Substitutions in a nanobody designed against Redoxin

Target sequence (Redoxin): MSNKQKIILWSKNGCSYCQDIQSYFNEQHITYSTIDVTEHDHYRNILEEKYGVRYVPVVEISRDTHVYQALLNPDIDTLRKALS

Starting binder sequence (nanobody): EVQLVESGGGVVQPGGSLRLSCAASGFKLSAYSMYWYRQAAGIERELIAAIFRRGGILYVDSVKGRFTISRDNSENTMYLQMNSLRAEDTGLYYCARWETKRGEDPDYLISYTSWGQGTLVTVSS

Backbone model:
Amino acid sequence: MSNKQKIILWSKNGCSYCQDIQSYFNEQHITYSTIDVTEHDHYRNILEEKYGVRYVPVVEISRDTHVYQALLNPDIDTLRKALS
Amino acid sequence: EVQLVESGGGVVQPGGSLRLSCAASGFKLSAYSMYWYRQAAGIERELIAAIFRRGGILYVDSVKGRFTISRDNSENTMYLQMNSLRAEDTGLYYCARWETKRGEDPDYLISYTSWGQGTLVTVSS
């Protein structure tokens, strides 16, 4: 059992918004994992089915195995609020 | 209420085959995208295959060409045919349904996942 959020960043190479989010997470010492669509473009079908978008970044915050909160192309202020 | 029941797991030698079933109740399987996940010991559950409600099928690289996802809407059941099984395929196999709703805050969405209890696949020589 974990009290900590699991954070997943959907990203691609060359994505400056993705890099901004990564820098924010690193600066705040926030642990996250990445789903990189650069070599797996078909993974965008998951985003499309789940959230109706094919773009990155997308941030998922898992409260438990049953519930994910998803932020679509969030700015840093939106991320900060969701993580507080 | 929504229930998913996996079956068909067992012990098989490398190179063998198994067919998993996911019987759904409480909803029409054809109205939802459906997913197979697996969980090896010490590892988080990982998505391996999807069959989308509008059509389309996705496999992750590690199972592509060996596993086949399908569904029979008249039986309200999803299947995973697993061929050319390997030791690394050992684990608990779960079927899942996602449902996404808007959150109270307009800045985010919430995704809810319904899981079955899992069926164990063991590949050993």

The site on Redoxin has a helical part, including His42, Tyr43, Asn45, Ile46, Glu49, Lys50 and Tyr51, and a strand running from Val67 to Leu72, preceded by loop residues Thr65 and His66. In the starting design, the binder's CDR2 loop lies against the helical part, where binder Ser33 and Arg53 make polar contacts with target Glu49. CDR3 runs alongside the strand, pairing backbone to backbone with target His66, Tyr68 and Ala70.

Numbering is sequential along each chain and follows no antibody scheme. Each variant is compared with the parent sequence, the best design at that point. All structures and binding outcomes are computed predictions, with no experimental data behind them.

1. T100W/Y108L/T113L alters CDR3. Binder Thr100 contacts target Tyr51 and hydrogen-bonds to the Lys50 backbone, Tyr108 rests on target Gln69 and Leu71, and Thr113 pairs with target His66. The predicted classification is affinity-reducing. No reliable bound structure emerges, so the cause cannot be assigned to any one substitution. The starting design remains the parent.

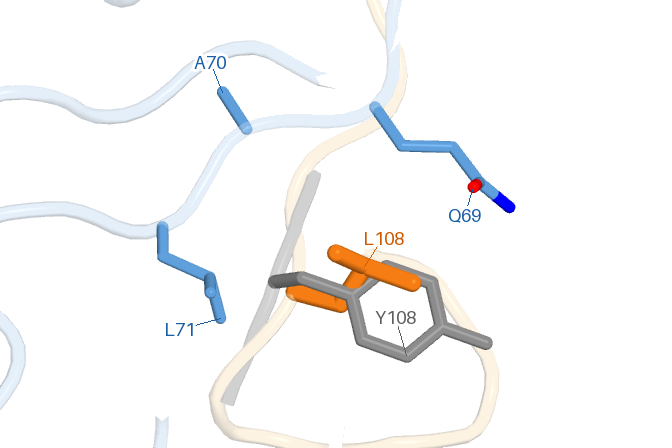
Y108L beside target Gln69, Ala70 and Leu71, with the old side chain in gray, the new one in orange and target residues in blue. Each close-up shows one of several predicted models, with close polar atoms joined by dashes; a bond that most other predictions lack is treated as absent in the text.

2. L58F/W98I replaces binder Leu58, which lies on target His42, Tyr43 and Ile46, and Trp98, which touches target Ile46 and Lys50. Predicted binding strength is far higher than for the parent sequence. Phe58 keeps the same partners, while Ile98 retains only Lys50. Binder Phe52 now reaches target Ile46, the Tyr59 backbone hydrogen-bonds to target His42, and Thr100 leans on target Lys50. An aromatic ring may cover the helical patch better, and removing the tryptophan may let CDR2 settle, but this variant does not separate the effects. Both substitutions are carried forward.

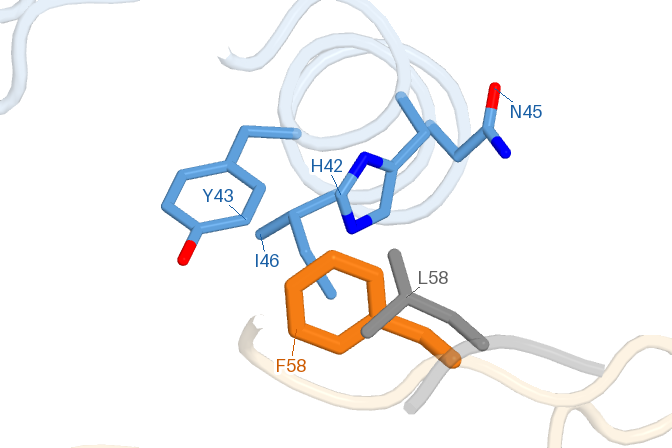
L58F with target His42, Tyr43, Asn45 and Ile46.

3. F52N/T113L changes binder Phe52, which spans target Asn45, Ile46 and Glu49, and Thr113, the partner of target His66. Per the model, the pair probably impairs recognition of the target severely. The binder cannot be placed with confidence. Trading a broad ring for a small amide plausibly costs packing on the helix, although Leu113 may also contribute. The parent is retained.

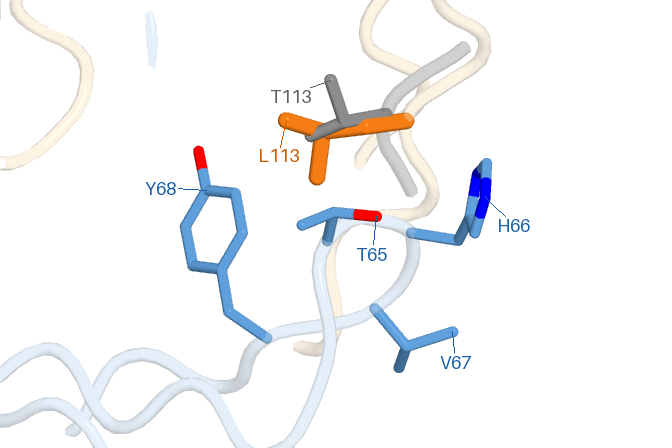
T113L with target Thr65, His66, Val67 and Tyr68.

4. F52L/L109V again replaces the ring lying on the target helix and also shortens binder Leu109, which touches target Tyr51 and Leu72 and pairs with Ala70. The variant is predicted to bind much less strongly and is dropped. Its bound geometry is uncertain. The loss of Phe52, shared with variant 3, suggests that even a hydrophobic replacement may not match the flat ring.

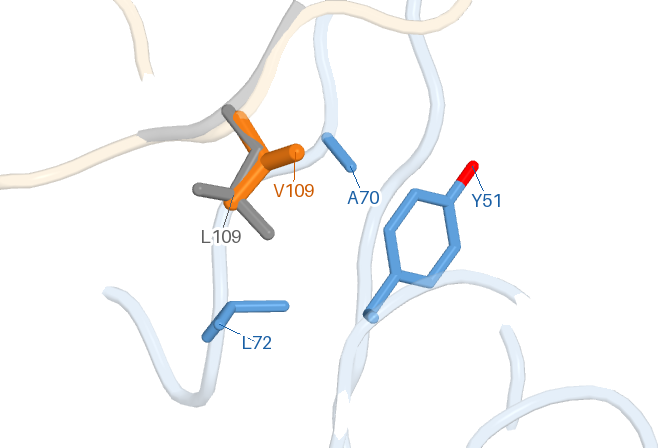
L109V with target Tyr51, Ala70 and Leu72.

5. F58Y/Y59A/L109I affects binder Phe58, on target His42, Tyr43 and Ile46; Tyr59, whose backbone bonds to target His42; and Leu109, on target Tyr51 and Leu72. The variant is expected to bind the target far worse, and the parent stands. Without a dependable complex, the added hydroxyl, the deleted ring and the altered branching all remain possible causes.

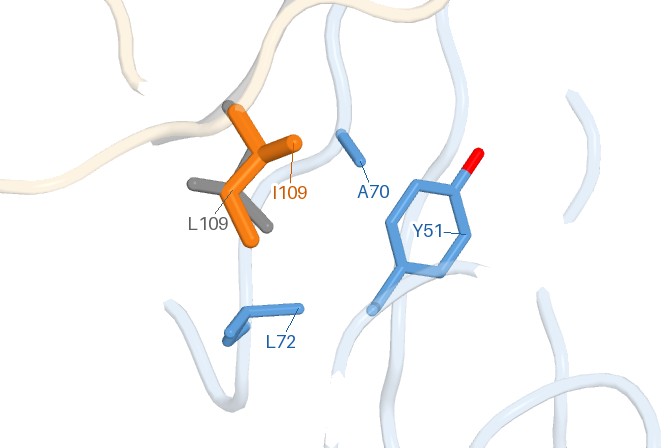
L109I with target Tyr51, Ala70 and Leu72.

6. I110F/S111F/T113Q enlarges side chains along CDR3. Binder Ile110 only grazes target Val67 and Tyr68, while Ser111 and Thr113 pair with the backbones of target Tyr68 and His66. The computed classification is affinity-reducing. Phe110 meets target Gln69, Phe111 meets target Tyr51, Tyr68 and Ala70, and Gln113 reaches target Tyr68. However, binder Thr100 loses its hold on target Lys50, and binder Arg53 its salt bridge to target Glu49. The added bulk may gain packing by displacing neighbouring contacts. Nothing is carried forward.

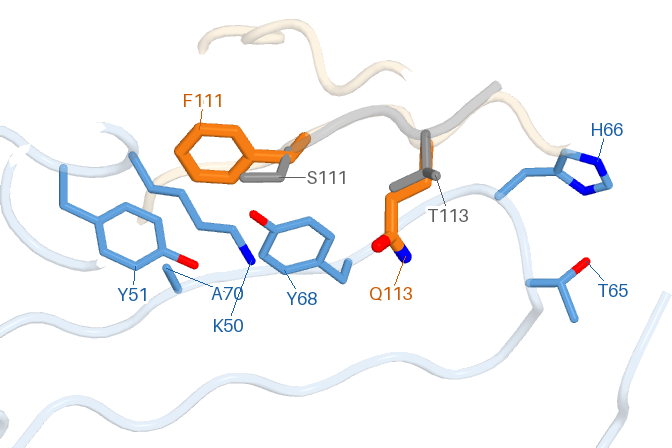
S111F and T113Q with target Lys50, Tyr51, His66, Tyr68 and Ala70.

7. L109I/I110E changes binder Leu109, against target Tyr51 and Leu72, and Ile110, in marginal contact with target Val67 and Tyr68. Modelled binding strength seems far lower than for the parent sequence, which is kept. No trustworthy structure is available to explain this. Isoleucine at 109 recurs from variant 5, but the new negative charge could equally be responsible.

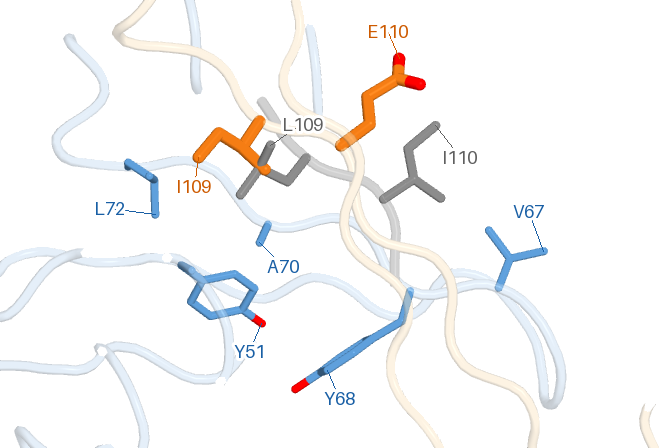
L109I and I110E with target Tyr51, Val67, Tyr68, Ala70 and Leu72.

8. T113V exchanges a hydroxyl for a methyl group on binder Thr113, which touches target His66 and pairs with its backbone. Per the model, it probably enhances recognition of the target. Val113 preserves those contacts and adds target Tyr68, although the salt bridge from binder Arg53 to target Glu49 disappears. Valine keeps the β-branched shape that suits a strand, and likely offers the tyrosine ring a better nonpolar surface. T113V joins the parent sequence.

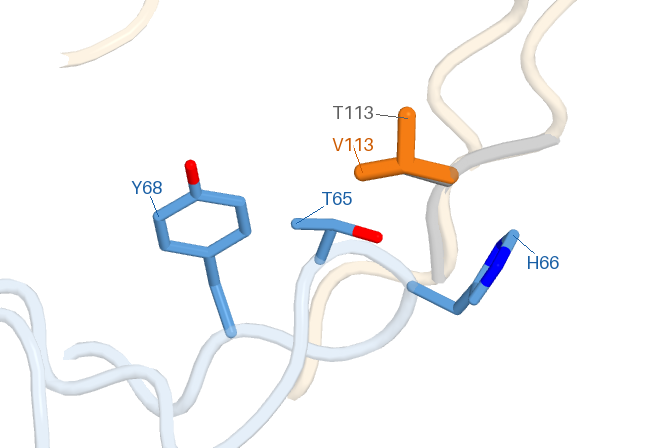
T113V with target Thr65, His66 and Tyr68.

9. S111A removes the hydroxyl of binder Ser111, which pairs through its backbone with target Tyr68. The variant is predicted to bind about as strongly as the parent. Ala111 keeps the pairing and also rests against Tyr68, and binder Tyr37 gains a hydrogen bond to target Lys50. The hydroxyl appears dispensable, as fits a contact made by the main chain. The parent is unchanged.

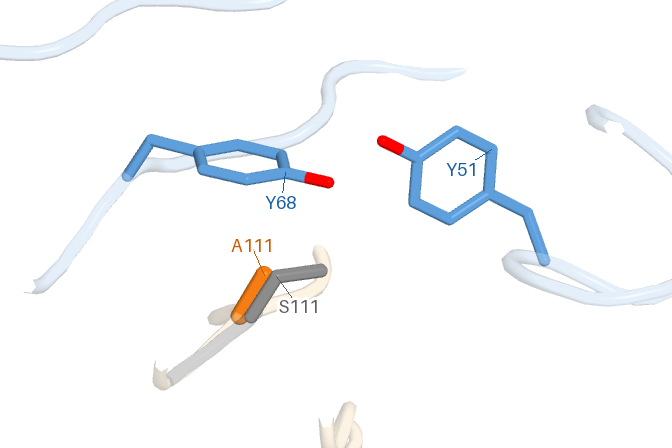
S111A with target Tyr51 and Tyr68.

10. S33D/F58H/L109I changes binder Ser33, hydrogen-bonded to target Glu49; Phe58, on target His42, Tyr43 and Ile46; and Leu109, on target Tyr51 and Leu72. The variant is computed to bind the target worse and is set aside. His58 and Ile109 keep the old partners, but Asp33 puts a negative charge close to Glu49. Binder Arg54 gains a salt bridge to that glutamate, while Thr100 loses its hydrogen bond to target Lys50. Charge repulsion is a reasonable explanation, though it is not tested alone.

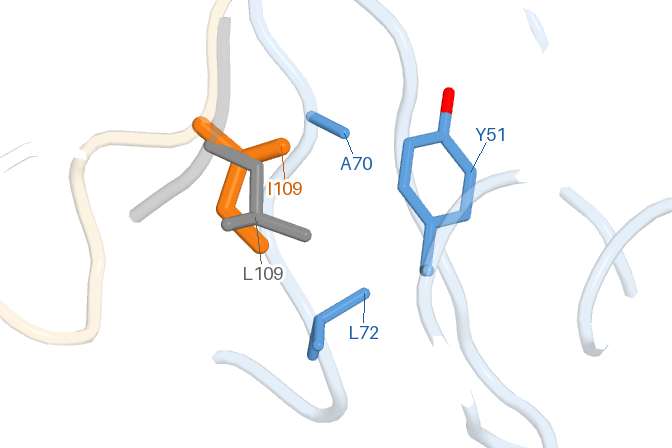
L109I shown against target Tyr51, Ala70 and Leu72.

11. F58N/S111Y removes the binder ring covering target His42, Tyr43 and Ile46 and enlarges Ser111, the backbone partner of target Tyr68. The prediction classifies it as strongly affinity-reducing, and the parent is retained. No well-defined complex results. Lost packing at 58 and crowding at 111 are both plausible, the latter echoing variant 6.

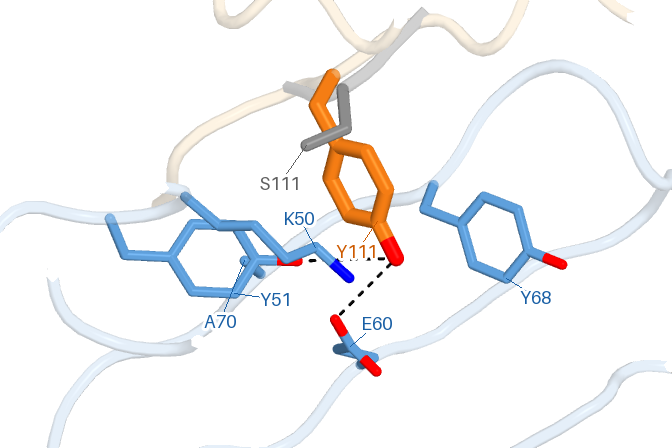
S111Y with target Lys50, Tyr51, Glu60, Tyr68 and Ala70.

12. F52K introduces a positive charge where binder Phe52 lies across target Asn45, Ile46 and Glu49. Predicted binding strength is far lower than for the parent sequence. Lys52 forms a salt bridge with Glu49 but leaves Asn45 and Ile46, and binder Tyr59, Val60 and Asp61 lose contacts with target His42 or Tyr43. An ion pair apparently cannot replace a ring that helps seat CDR2, in line with variants 3 and 4. Phe52 stays.

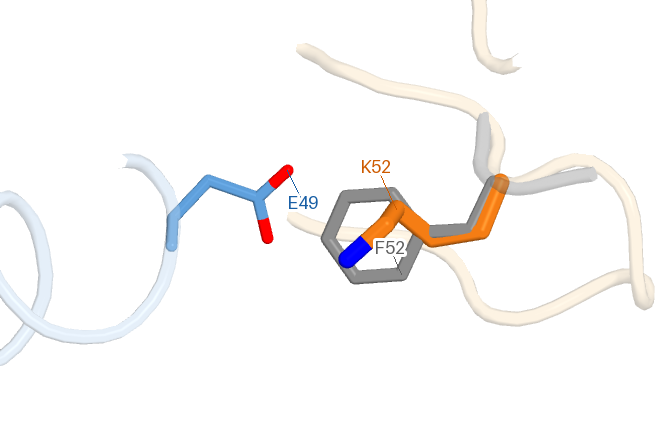
F52K beside target Glu49, with the old binder laid onto the new pose.

13. D107N/L109V/S111A changes binder residues that pair with the backbones of target Leu72, Ala70 and Tyr68, respectively; Leu109 also touches target Tyr51 and Leu72. Per the model, the combination probably enhances recognition of the target. The pairing persists, Val109 keeps leucine's partners, and Asn107 and Ala111 add packing against Leu72 and Tyr68. Since S111A alone is predicted to be neutral, the gain probably involves position 107, position 109 or the combination. The tolerance of Val109 also points to F52L as the liability in variant 4. All three substitutions are carried forward.

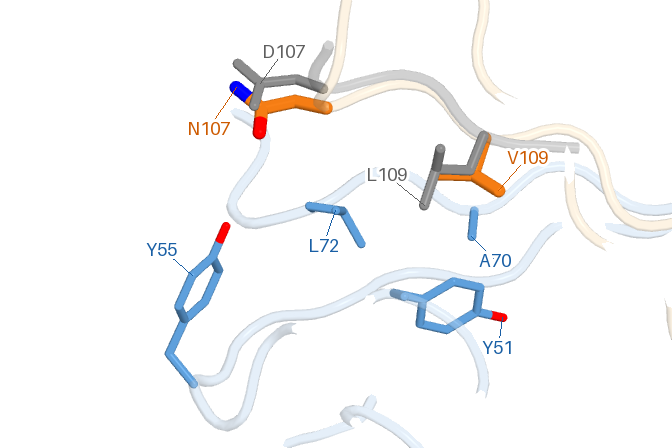
L109V and D107N with target Tyr51, Tyr55, Ala70 and Leu72.

14. F58R puts a long, charged side chain where binder Phe58 covers target His42, Tyr43 and Ile46. The variant is expected to bind much less strongly. Arg58 keeps His42 and Ile46 and hydrogen-bonds to target Asn45, but no longer touches Tyr43. The polar contact probably does not repay the lost aromatic packing and the cost of placing a charge beside isoleucine. The parent stands.

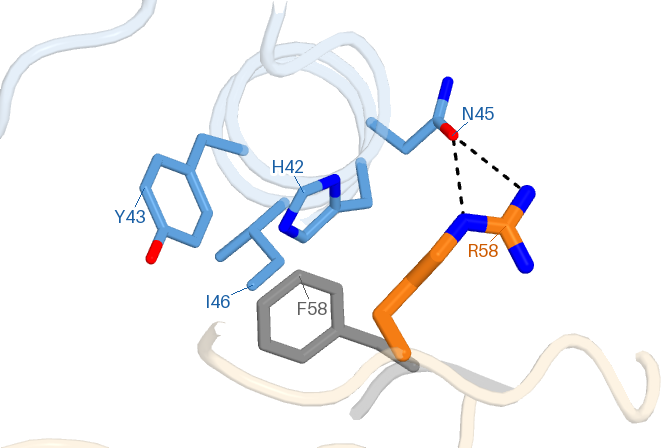
F58R with target His42, Tyr43, Asn45 and Ile46.

15. F58L restores the starting residue in place of the phenylalanine on target His42, Tyr43 and Ile46. The variant is modelled to bind the target worse. Leu58 touches the same residues, but the backbone hydrogen bond from binder Tyr59 to target His42 is lost. This isolated reversal supports a contribution from Phe58 in variant 2, perhaps through positioning of the adjacent backbone. Phe58 is kept.

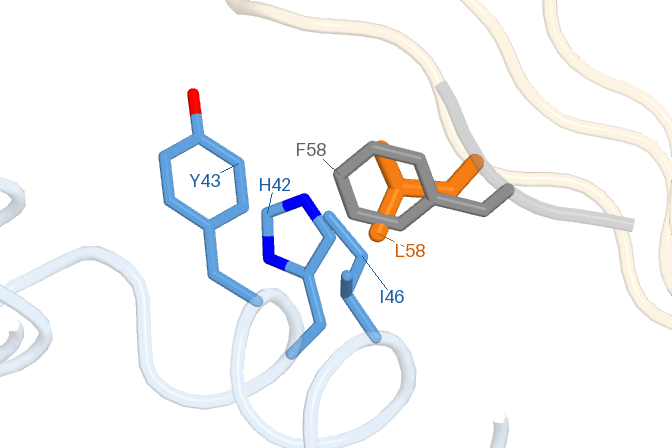
F58L with target His42, Tyr43 and Ile46.

16. N107M/V113N replaces binder Asn107, on target Leu72, and Val113, on target His66 and Tyr68. The predicted classification is strongly affinity-reducing. Both new residues retain these contacts, and Asn113 adds a hydrogen bond to the backbone of target Thr65, so the contacts do not explain the loss. Asparagine's polarity and low strand propensity may matter at 113, but an effect of Met107 cannot be excluded. Neither is adopted.

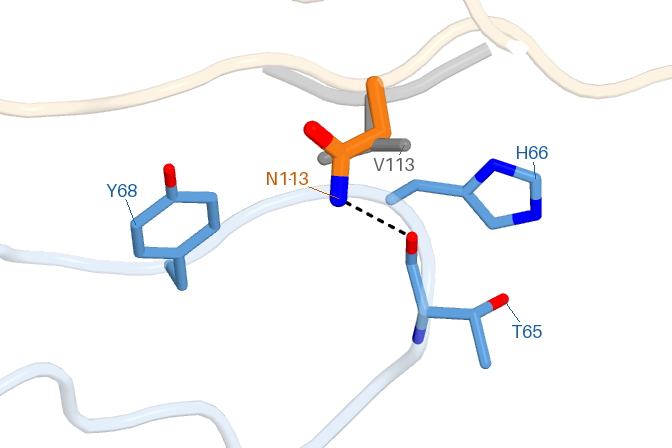
V113N with target Thr65, His66 and Tyr68.

17. Y108S truncates binder Tyr108, which hydrogen-bonds to target Gln69 and lies over it and Leu71. Computed binding strength seems about level with the parent sequence, which is retained. Ser108 keeps a hydrogen bond to Gln69 without the packing, and binder Asn107 and Val109 stop packing against target Leu72. At target Lys6, a backbone hydrogen bond from binder Arg45 replaces the salt bridge from binder Glu44. The ring appears to contribute less than its contacts suggest.

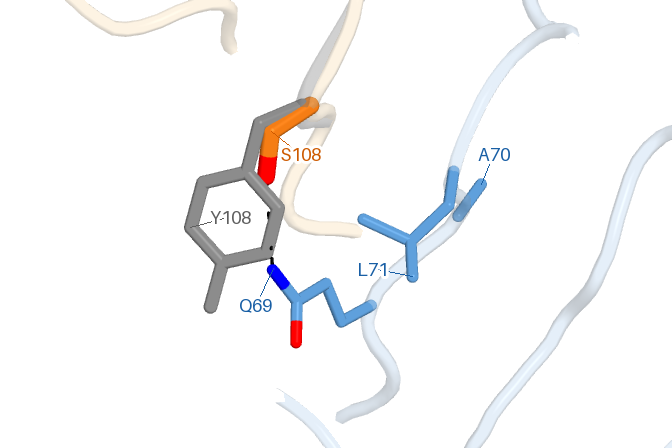
Y108S with target Gln69, Ala70 and Leu71.

18. Y112V shortens binder Tyr112, which rests on target Val67. Per the model, it probably leaves recognition of the target intact. Val112 gives up that contact and only brushes target His66, suggesting that this side chain is peripheral. The parent is unchanged.

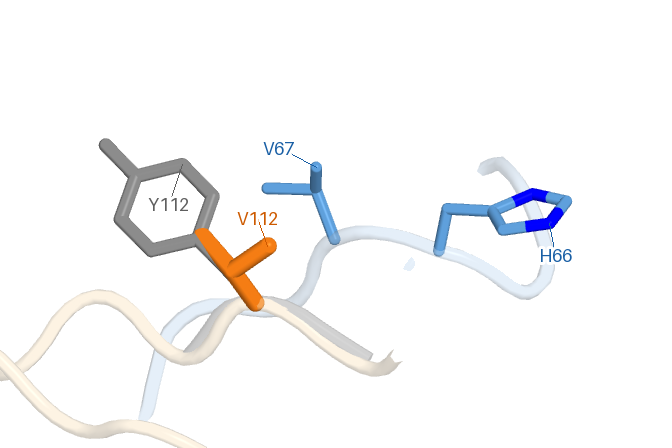
Y112V with target His66 and Val67.

The best design overall is variant 13, which carries L58F/W98I/D107N/L109V/S111A/T113V. It is predicted to bind far better than the starting design, and its interface is modelled with confidence.

Final binder sequence: EVQLVESGGGVVQPGGSLRLSCAASGFKLSAYSMYWYRQAAGIERELIAAIFRRGGIFYVDSVKGRFTISRDNSENTMYLQMNSLRAEDTGLYYCARIETKRGEDPNYVIAYVSWGQGTLVTVSS

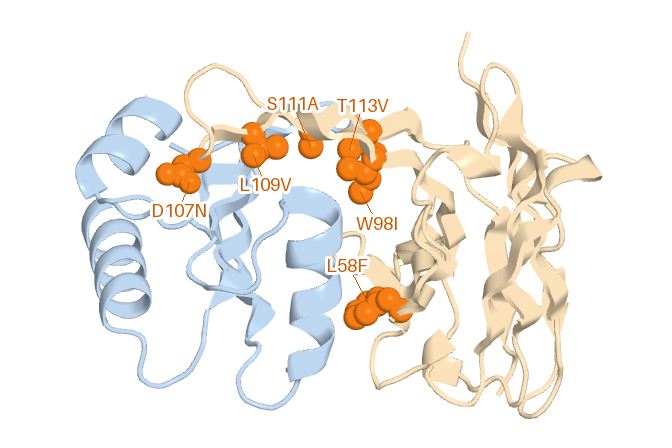
The whole final complex, with the target in pale blue, the binder in pale orange and side chains that differ from the start as orange spheres.

On the helical part of Redoxin, the predictions favor phenylalanine at binder positions 52 and 58, the first over target Asn45, Ile46 and Glu49 and the second over target His42, Tyr43 and Ile46. Lysine at 52 and arginine at 58 are strongly disfavored despite their new polar bonds, and leucine at 58 also falls short. Small hydroxyl-bearing residues at binder positions 33 and 100 supply hydrogen bonds to target Glu49 and Lys50. An acidic residue facing Glu49 is probably best avoided.

Along the target strand, the predictions favor backbone pairing through binder positions 107, 109, 111 and 113 with compact, uncharged side chains, here asparagine, valine, alanine and valine. Only Val113 shows a predicted benefit in isolation. Aromatic residues at 111, isoleucine at 109, and leucine or amides at 113 occur only in disfavored variants, although always alongside other substitutions. Positions 108 and 112 each tolerate a smaller residue. Overall, the predictions favor aromatic cover of the helix and a closely fitted strand over added bulk or charge.